Engineer: Which surface of the target does the binder cover?

Analyst: A helix face, the neighbouring strands and nearby loops of a mobile element protein from Gammaproteobacteria. The structures and binding effects are all computed estimates, which experiments would have to confirm.

Engineer: The target sequence is: MRVDARASHIDYRASRGLRKDKIAALLSGQYLHYNQNIILTGATGCGKTYLTCALATQACDQHHSVRYYRLGELLDELHIGHADGSYRQQLSTLAKRKLLILDDWGMEALTARQANDLLDVMEIRYQQSSTIIASQIPTSEWYKLIPSPTIADALLDRLLHNSHRIELTGESMRKLDQSDHLA

The starting minibinder, our first baseline, is: MKKEVVEKLEKAAEQASEENAQSMFLLIVRFAKYHFPSEENIKFLEDLVKNPGLSPKEKLKKQVEYFKKQ

What does the binder mutation I28T do?

Analyst: I28, in the binder's second helix, only grazes target C53. The modelled interaction gets much weaker, and the candidate has no reliable pose. So slight a contact does not explain the loss.

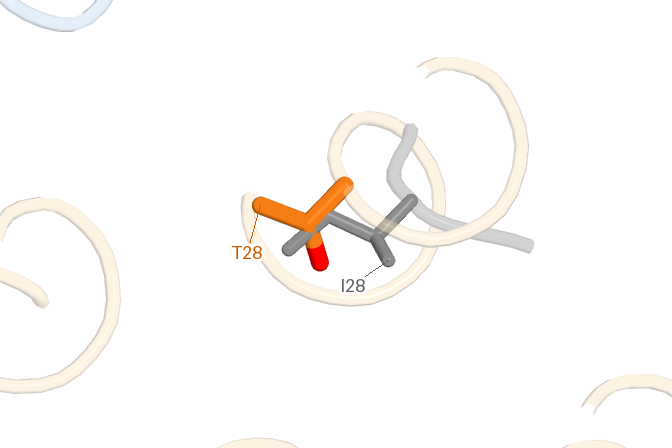
I28T, with the old side chain gray and the new one orange; target residues, blue in close-ups, are too distant to appear here. These views use one predicted model apiece and draw its polar contacts as dashes; a bond that most other predictions lack is treated as absent in the text.

Engineer: What about S23H, F31D and Y34Q together?

Analyst: All lie in the second helix. S23 hydrogen-bonds to the backbone of target V66 and Y68, F31 rests on target T49, Y50 and C53, and Y34 meets target G45. This candidate's modelled interaction is far weaker, with no dependable placement. Putting a charge in place of the F31 ring may be costly, but no mutation is isolated.

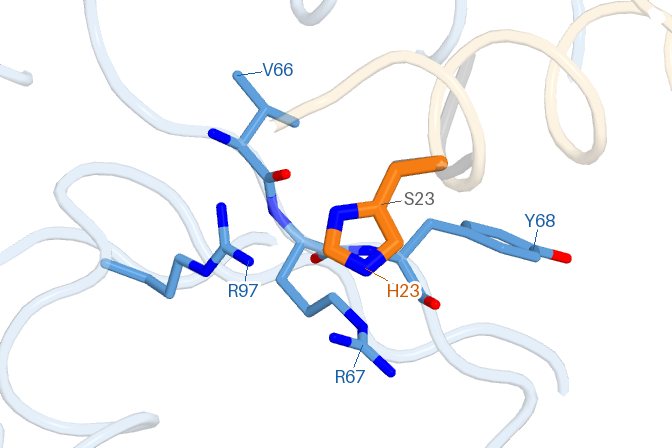
S23H, with the candidate laid onto the baseline pose, beside target V66, R67, Y68 and R97.

Engineer: And S23Y alone?

Analyst: Besides its backbone bonds, S23 sits against target R67 and Y68. The modelled interaction weakens. The pose is uncertain, though tyrosine may be unable to reproduce serine's close fit to the strand.

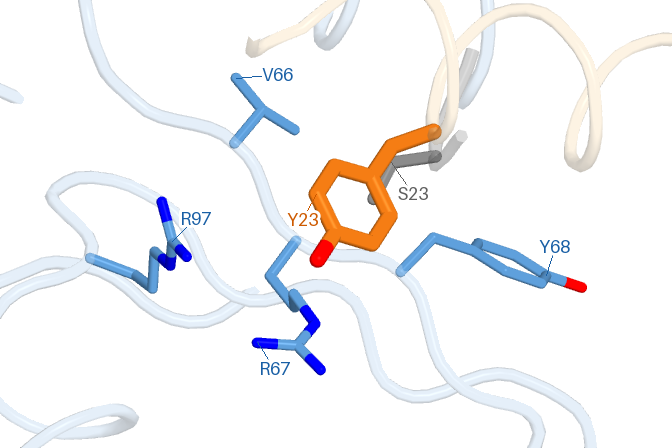
S23Y beside target V66, R67, Y68 and R97.

Engineer: How does S23D compare with the baseline?

Analyst: It replaces the same strand-binding serine and gives a weaker modelled interaction, again without a trustworthy pose. A carboxylate may be ill suited to lying near backbone carbonyls. The start remains the baseline.

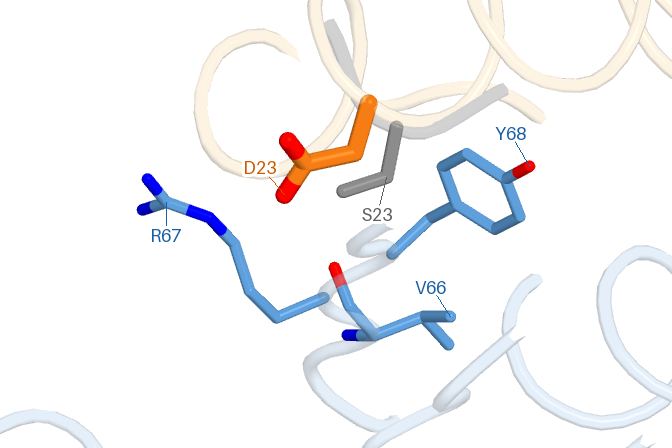
S23D beside target V66, R67 and Y68.

Engineer: What happens with Y34E?

Analyst: Y34 leans on G45 in a target loop. The modelled interaction gets much stronger, and this candidate becomes the baseline. E34 hydrogen-bonds to target T49, suggesting that this polar spot suits a hydrogen-bond acceptor such as carboxylate better than a ring.

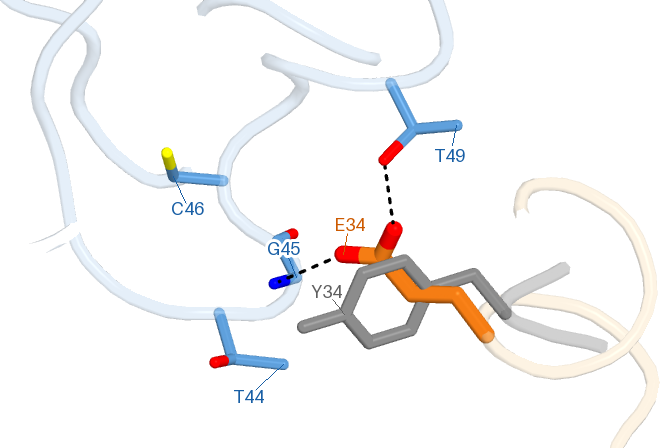
Y34E beside target T44, G45, C46 and T49.

Engineer: And L27Y?

Analyst: L27, midway along the second helix, nestles against target T52, C53 and Y68. The mutation greatly weakens the modelled interaction. No convincing pose emerges; tyrosine is perhaps too long or polar for this space between the target's helix and strand.

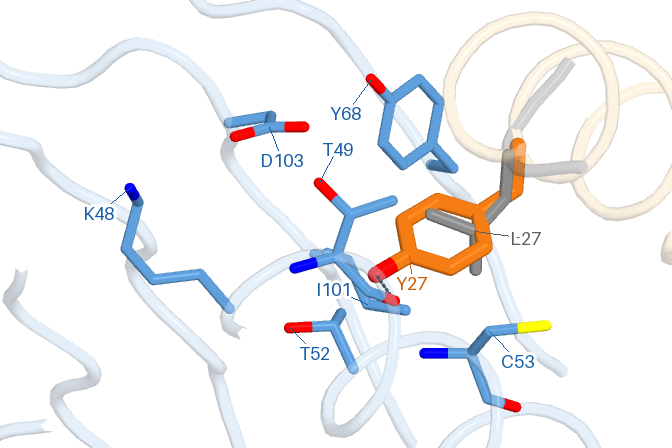
L27Y among target T49, T52, C53, Y68, I101 and D103.

Engineer: What does Q15V do in the first helix?

Analyst: In the baseline, Q15 lies against target D61. The modelled interaction strengthens, so V15 is carried forward. Valine touches target C60 as well as D61, while binder K11 gains a salt bridge to D61 and binder M24 reaches target T57. A compact nonpolar group probably lets the helices fit more closely.

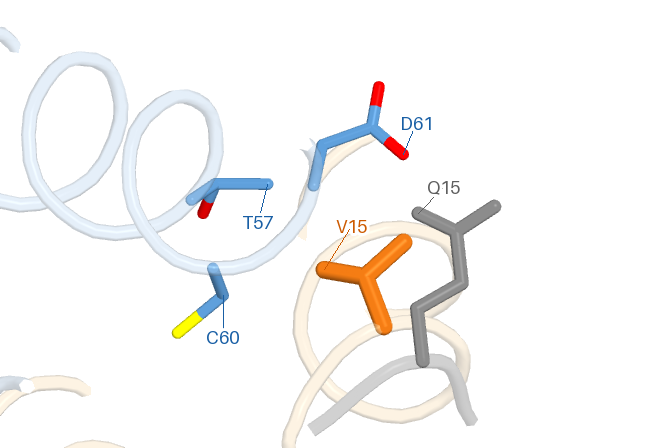
Q15V beside target T57, C60 and D61.

Engineer: What does I28T do on this baseline?

Analyst: Here I28 has no consistent target contact. The modelled interaction is essentially unchanged, and the mutation is not kept. T28 brushes target C53, and binder K11 replaces A12 against target T57. The cost of I28T apparently depends on the surrounding sequence.

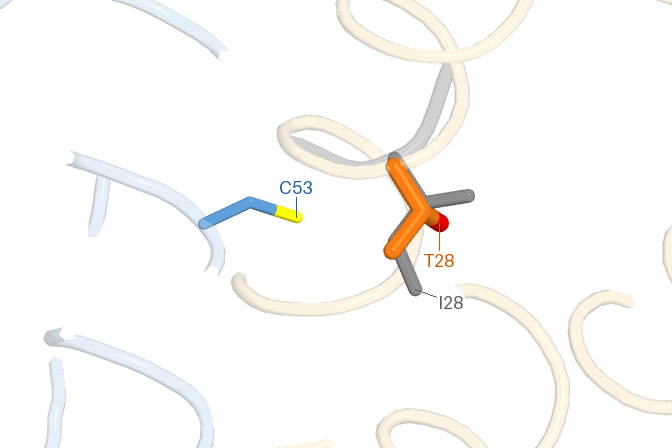
I28T beside target C53.

Engineer: Suppose K8L, I28T and F31L come together?

Analyst: K8 touches target Y50, I28 has no steady partner, and F31 covers target T49, Y50 and C53. A stronger modelled interaction makes this the baseline, with all three mutations. L8 spans target Y50, C53, A54 and T57, L31 keeps the ring's partners, and T28 skims C53. Binder M1 and V5 also reach Y50. Leucine's broader nonpolar packing at position 8 is a plausible cause, though its share is not isolated.

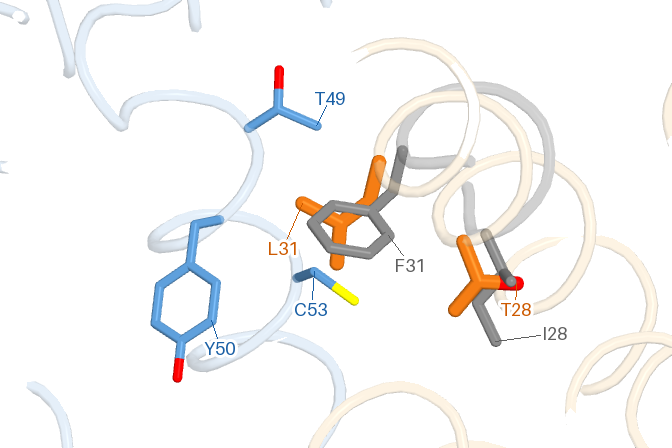
F31L and I28T beside target T49, Y50 and C53.

Engineer: How about V15S, L27I and R30K?

Analyst: V15 contacts target T57, C60 and D61, L27 meets target T52, C53 and Y68, and R30 forms salt bridges with target D103 and D104. The modelled interaction holds about level, and the baseline stays. S15 hydrogen-bonds to D61, I27 loses T52, and K30 keeps the salt bridges. The preserved charge and new bond may offset lost packing.

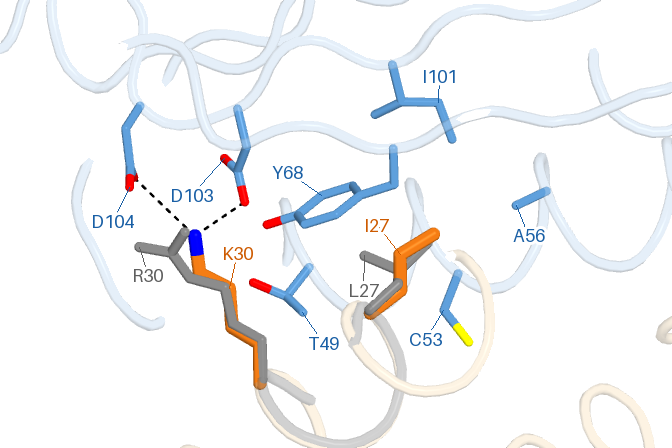
R30K and L27I among target T49, C53, Y68, D103 and D104.

Engineer: And M1H, N20Y and S23W?

Analyst: M1 touches target Y50 and D177, N20 bonds to the backbone of target H64 and V66, and S23 to that of Y68. Little changes in the strength of the modelled interaction, so none is adopted. H1 only grazes target H9, Y20 keeps the H64 bond, and W23 spreads over target A56, C60 and V66 through Y68, while binder M24 loses its packing. Tryptophan may substitute for that methionine, so bulk at 23 can be tolerated in some settings.

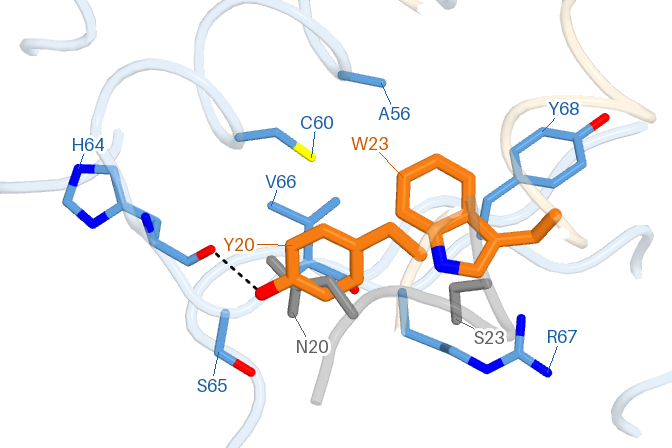
N20Y and S23W beside target A56, C60 and H64 through Y68.

Engineer: What about L27I by itself?

Analyst: L27 sits against target T52, C53 and Y68. The modelled interaction stays much the same, and leucine remains. Isoleucine gives up T52 but holds C53 and Y68, which seems sufficient for a nonpolar side chain of equal size.

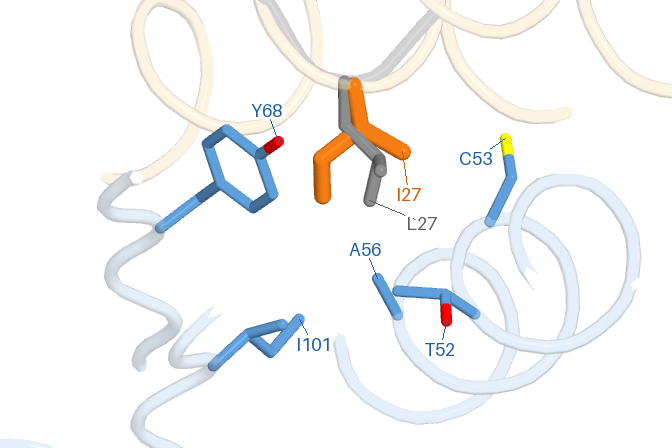
L27I among target T52, C53, A56, Y68 and I101.

Engineer: What follows from E19W, S23Q and E34Y?

Analyst: E19 forms a salt bridge with target R97, S23 bonds to the backbone of target Y68, and E34 bonds to target T49. The modelled interaction comes out weaker. W19 covers target S65 through R67 and R97, Q23 adds a bond to R67, and Y34 meets target T44 and G45. Losing the glutamates' interactions may outweigh these gains, consistent with Y34E.

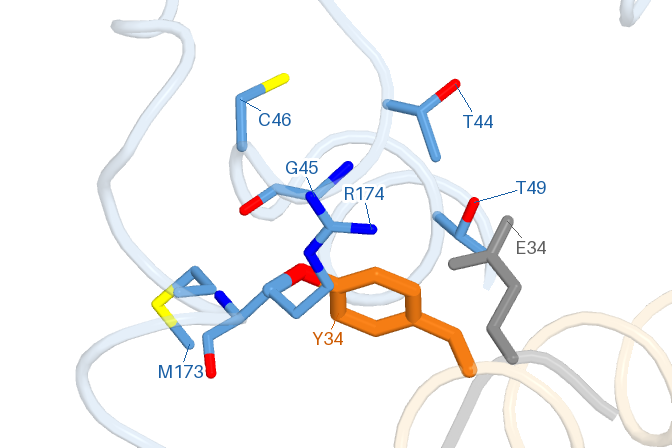
E34Y beside target T44, G45, C46, T49, M173 and R174.

Engineer: And L8F?

Analyst: L8 lies across target Y50, C53, A54 and T57. Phenylalanine weakens the modelled interaction. It keeps all but Y50, which binder V5 also loses, and binder K11 leaves T57. The rigid ring probably disturbs how the first helix sits.

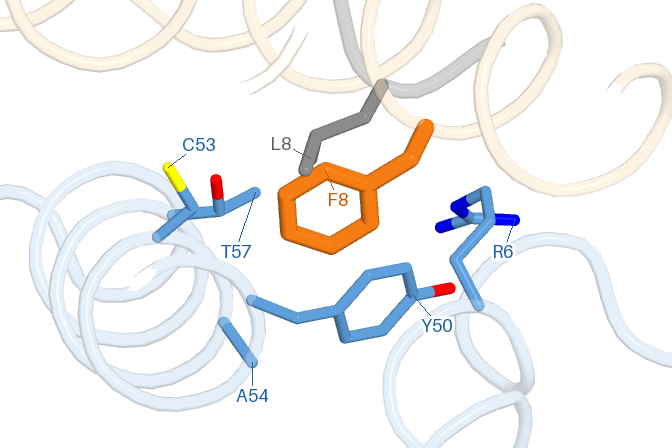
L8F beside target R6, Y50, C53, A54 and T57.

Engineer: How does M24I fare?

Analyst: M24 rests on A56, T57 and C60 of the target helix. There is no appreciable change in the modelled interaction, and the baseline stands. Isoleucine retains A56 and C60, apparently enough nonpolar contact.

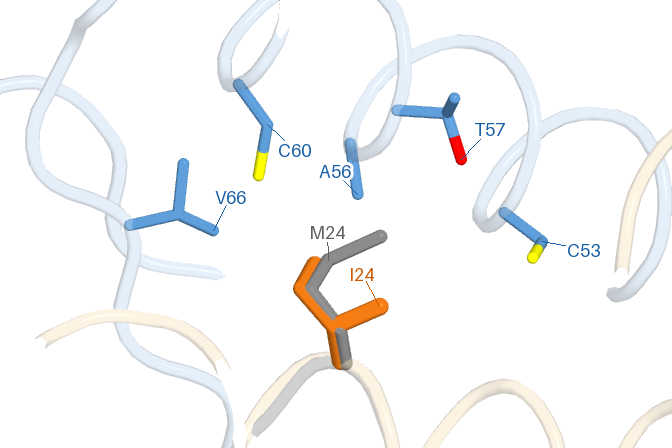
M24I beside target C53, A56, T57, C60 and V66.

Engineer: What about E4L?

Analyst: E4, early in the first helix, touches target Y50. The modelled interaction is about as strong as before, so E4 stays. Leucine touches the same ring, suggesting that charge matters little here.

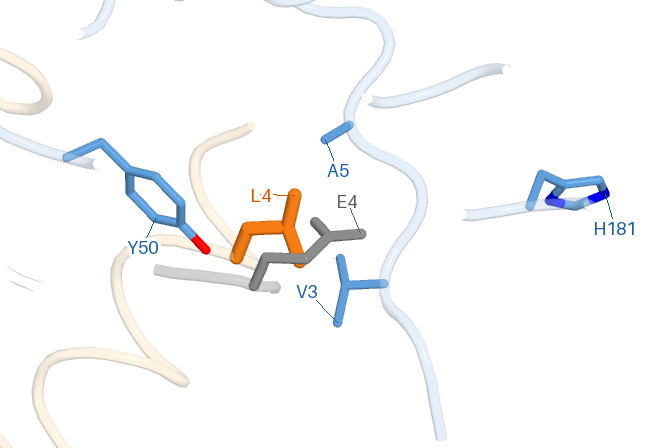
E4L beside target V3, A5, Y50 and H181.

Engineer: And E4T, M24W and L26I together?

Analyst: E4 meets target Y50, M24 covers target A56, T57 and C60, and L26 leans on target Y68. The modelled interaction gets weaker. The pose shifts: T4 loses steady contact, W24 keeps methionine's partners, and I26 adds target R70. Binder M1 and L8 also lose contacts, perhaps because the binder moves to accommodate tryptophan, but this candidate cannot separate the causes.

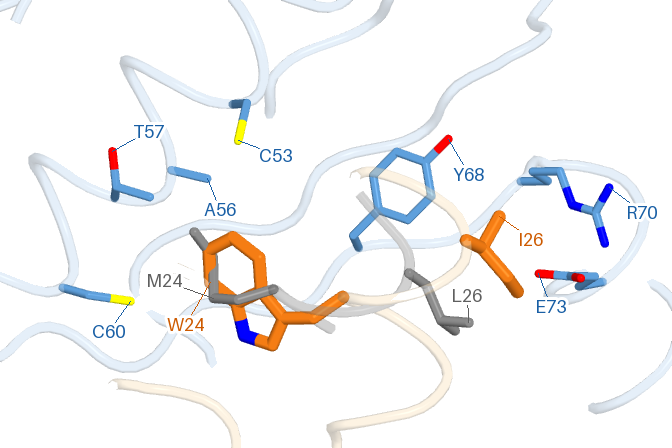
M24W and L26I beside target A56, T57, C60, Y68 and R70.

Engineer: What does M24W do alone?

Analyst: It replaces the same methionine on target A56, T57 and C60, and the result is a weaker modelled interaction. Those contacts persist, but binder V15 loses target T57 and D61, and binder N20 loses target C60. The large ring likely pushes its neighbours off the target helix.

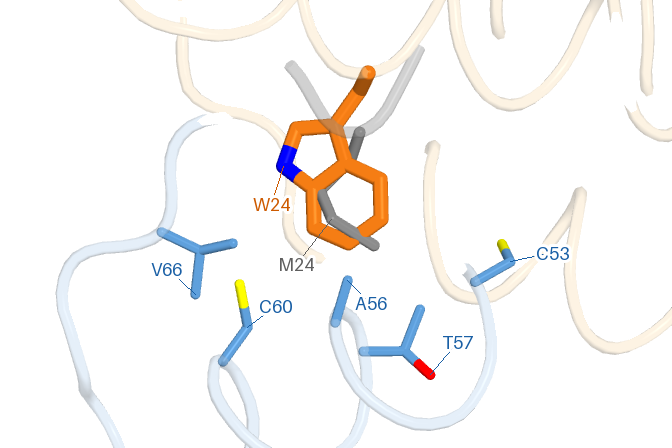
M24W beside target C53, A56, T57, C60 and V66.

Engineer: Which candidate ranks best overall?

Analyst: The one carrying K8L, Q15V, I28T, F31L and Y34E, with a confidently predicted interface and a much stronger modelled interaction than the start. Its sequence is: MKKEVVELLEKAAEVASEENAQSMFLLTVRLAKEHFPSEENIKFLEDLVKNPGLSPKEKLKKQVEYFKKQ

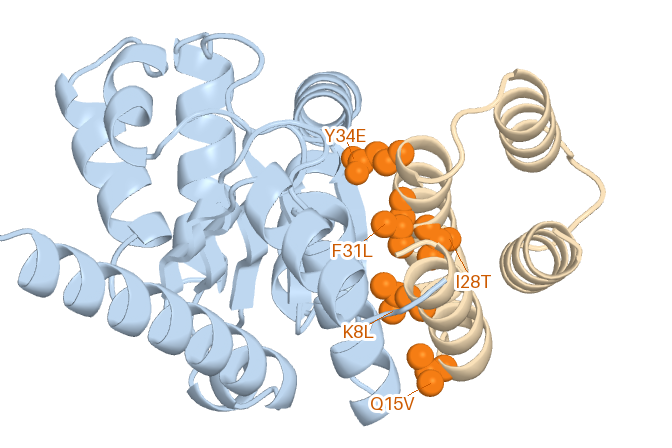
The whole final complex, with the target pale blue, the binder pale orange and side chains that differ from the start as orange spheres.

Engineer: So what does this target want from a binder?

Analyst: The predictions favor moderately sized nonpolar side chains along the target helix, as with binder L8, V15, M24, L27 and L31; isoleucine is tolerated at 24 or 27. Around them, binder N20 and S23 bond to target backbone, E19 pairs with target R97, and a positive side chain at 30 meets target D103 and D104. At binder position 34, they strongly favor glutamate, bonded to target T49, over tyrosine.

They disfavor phenylalanine at 8, tryptophan at 24 and tyrosine at 27, as well as tyrosine or aspartate at 23, where tryptophan is tolerated alongside other mutations.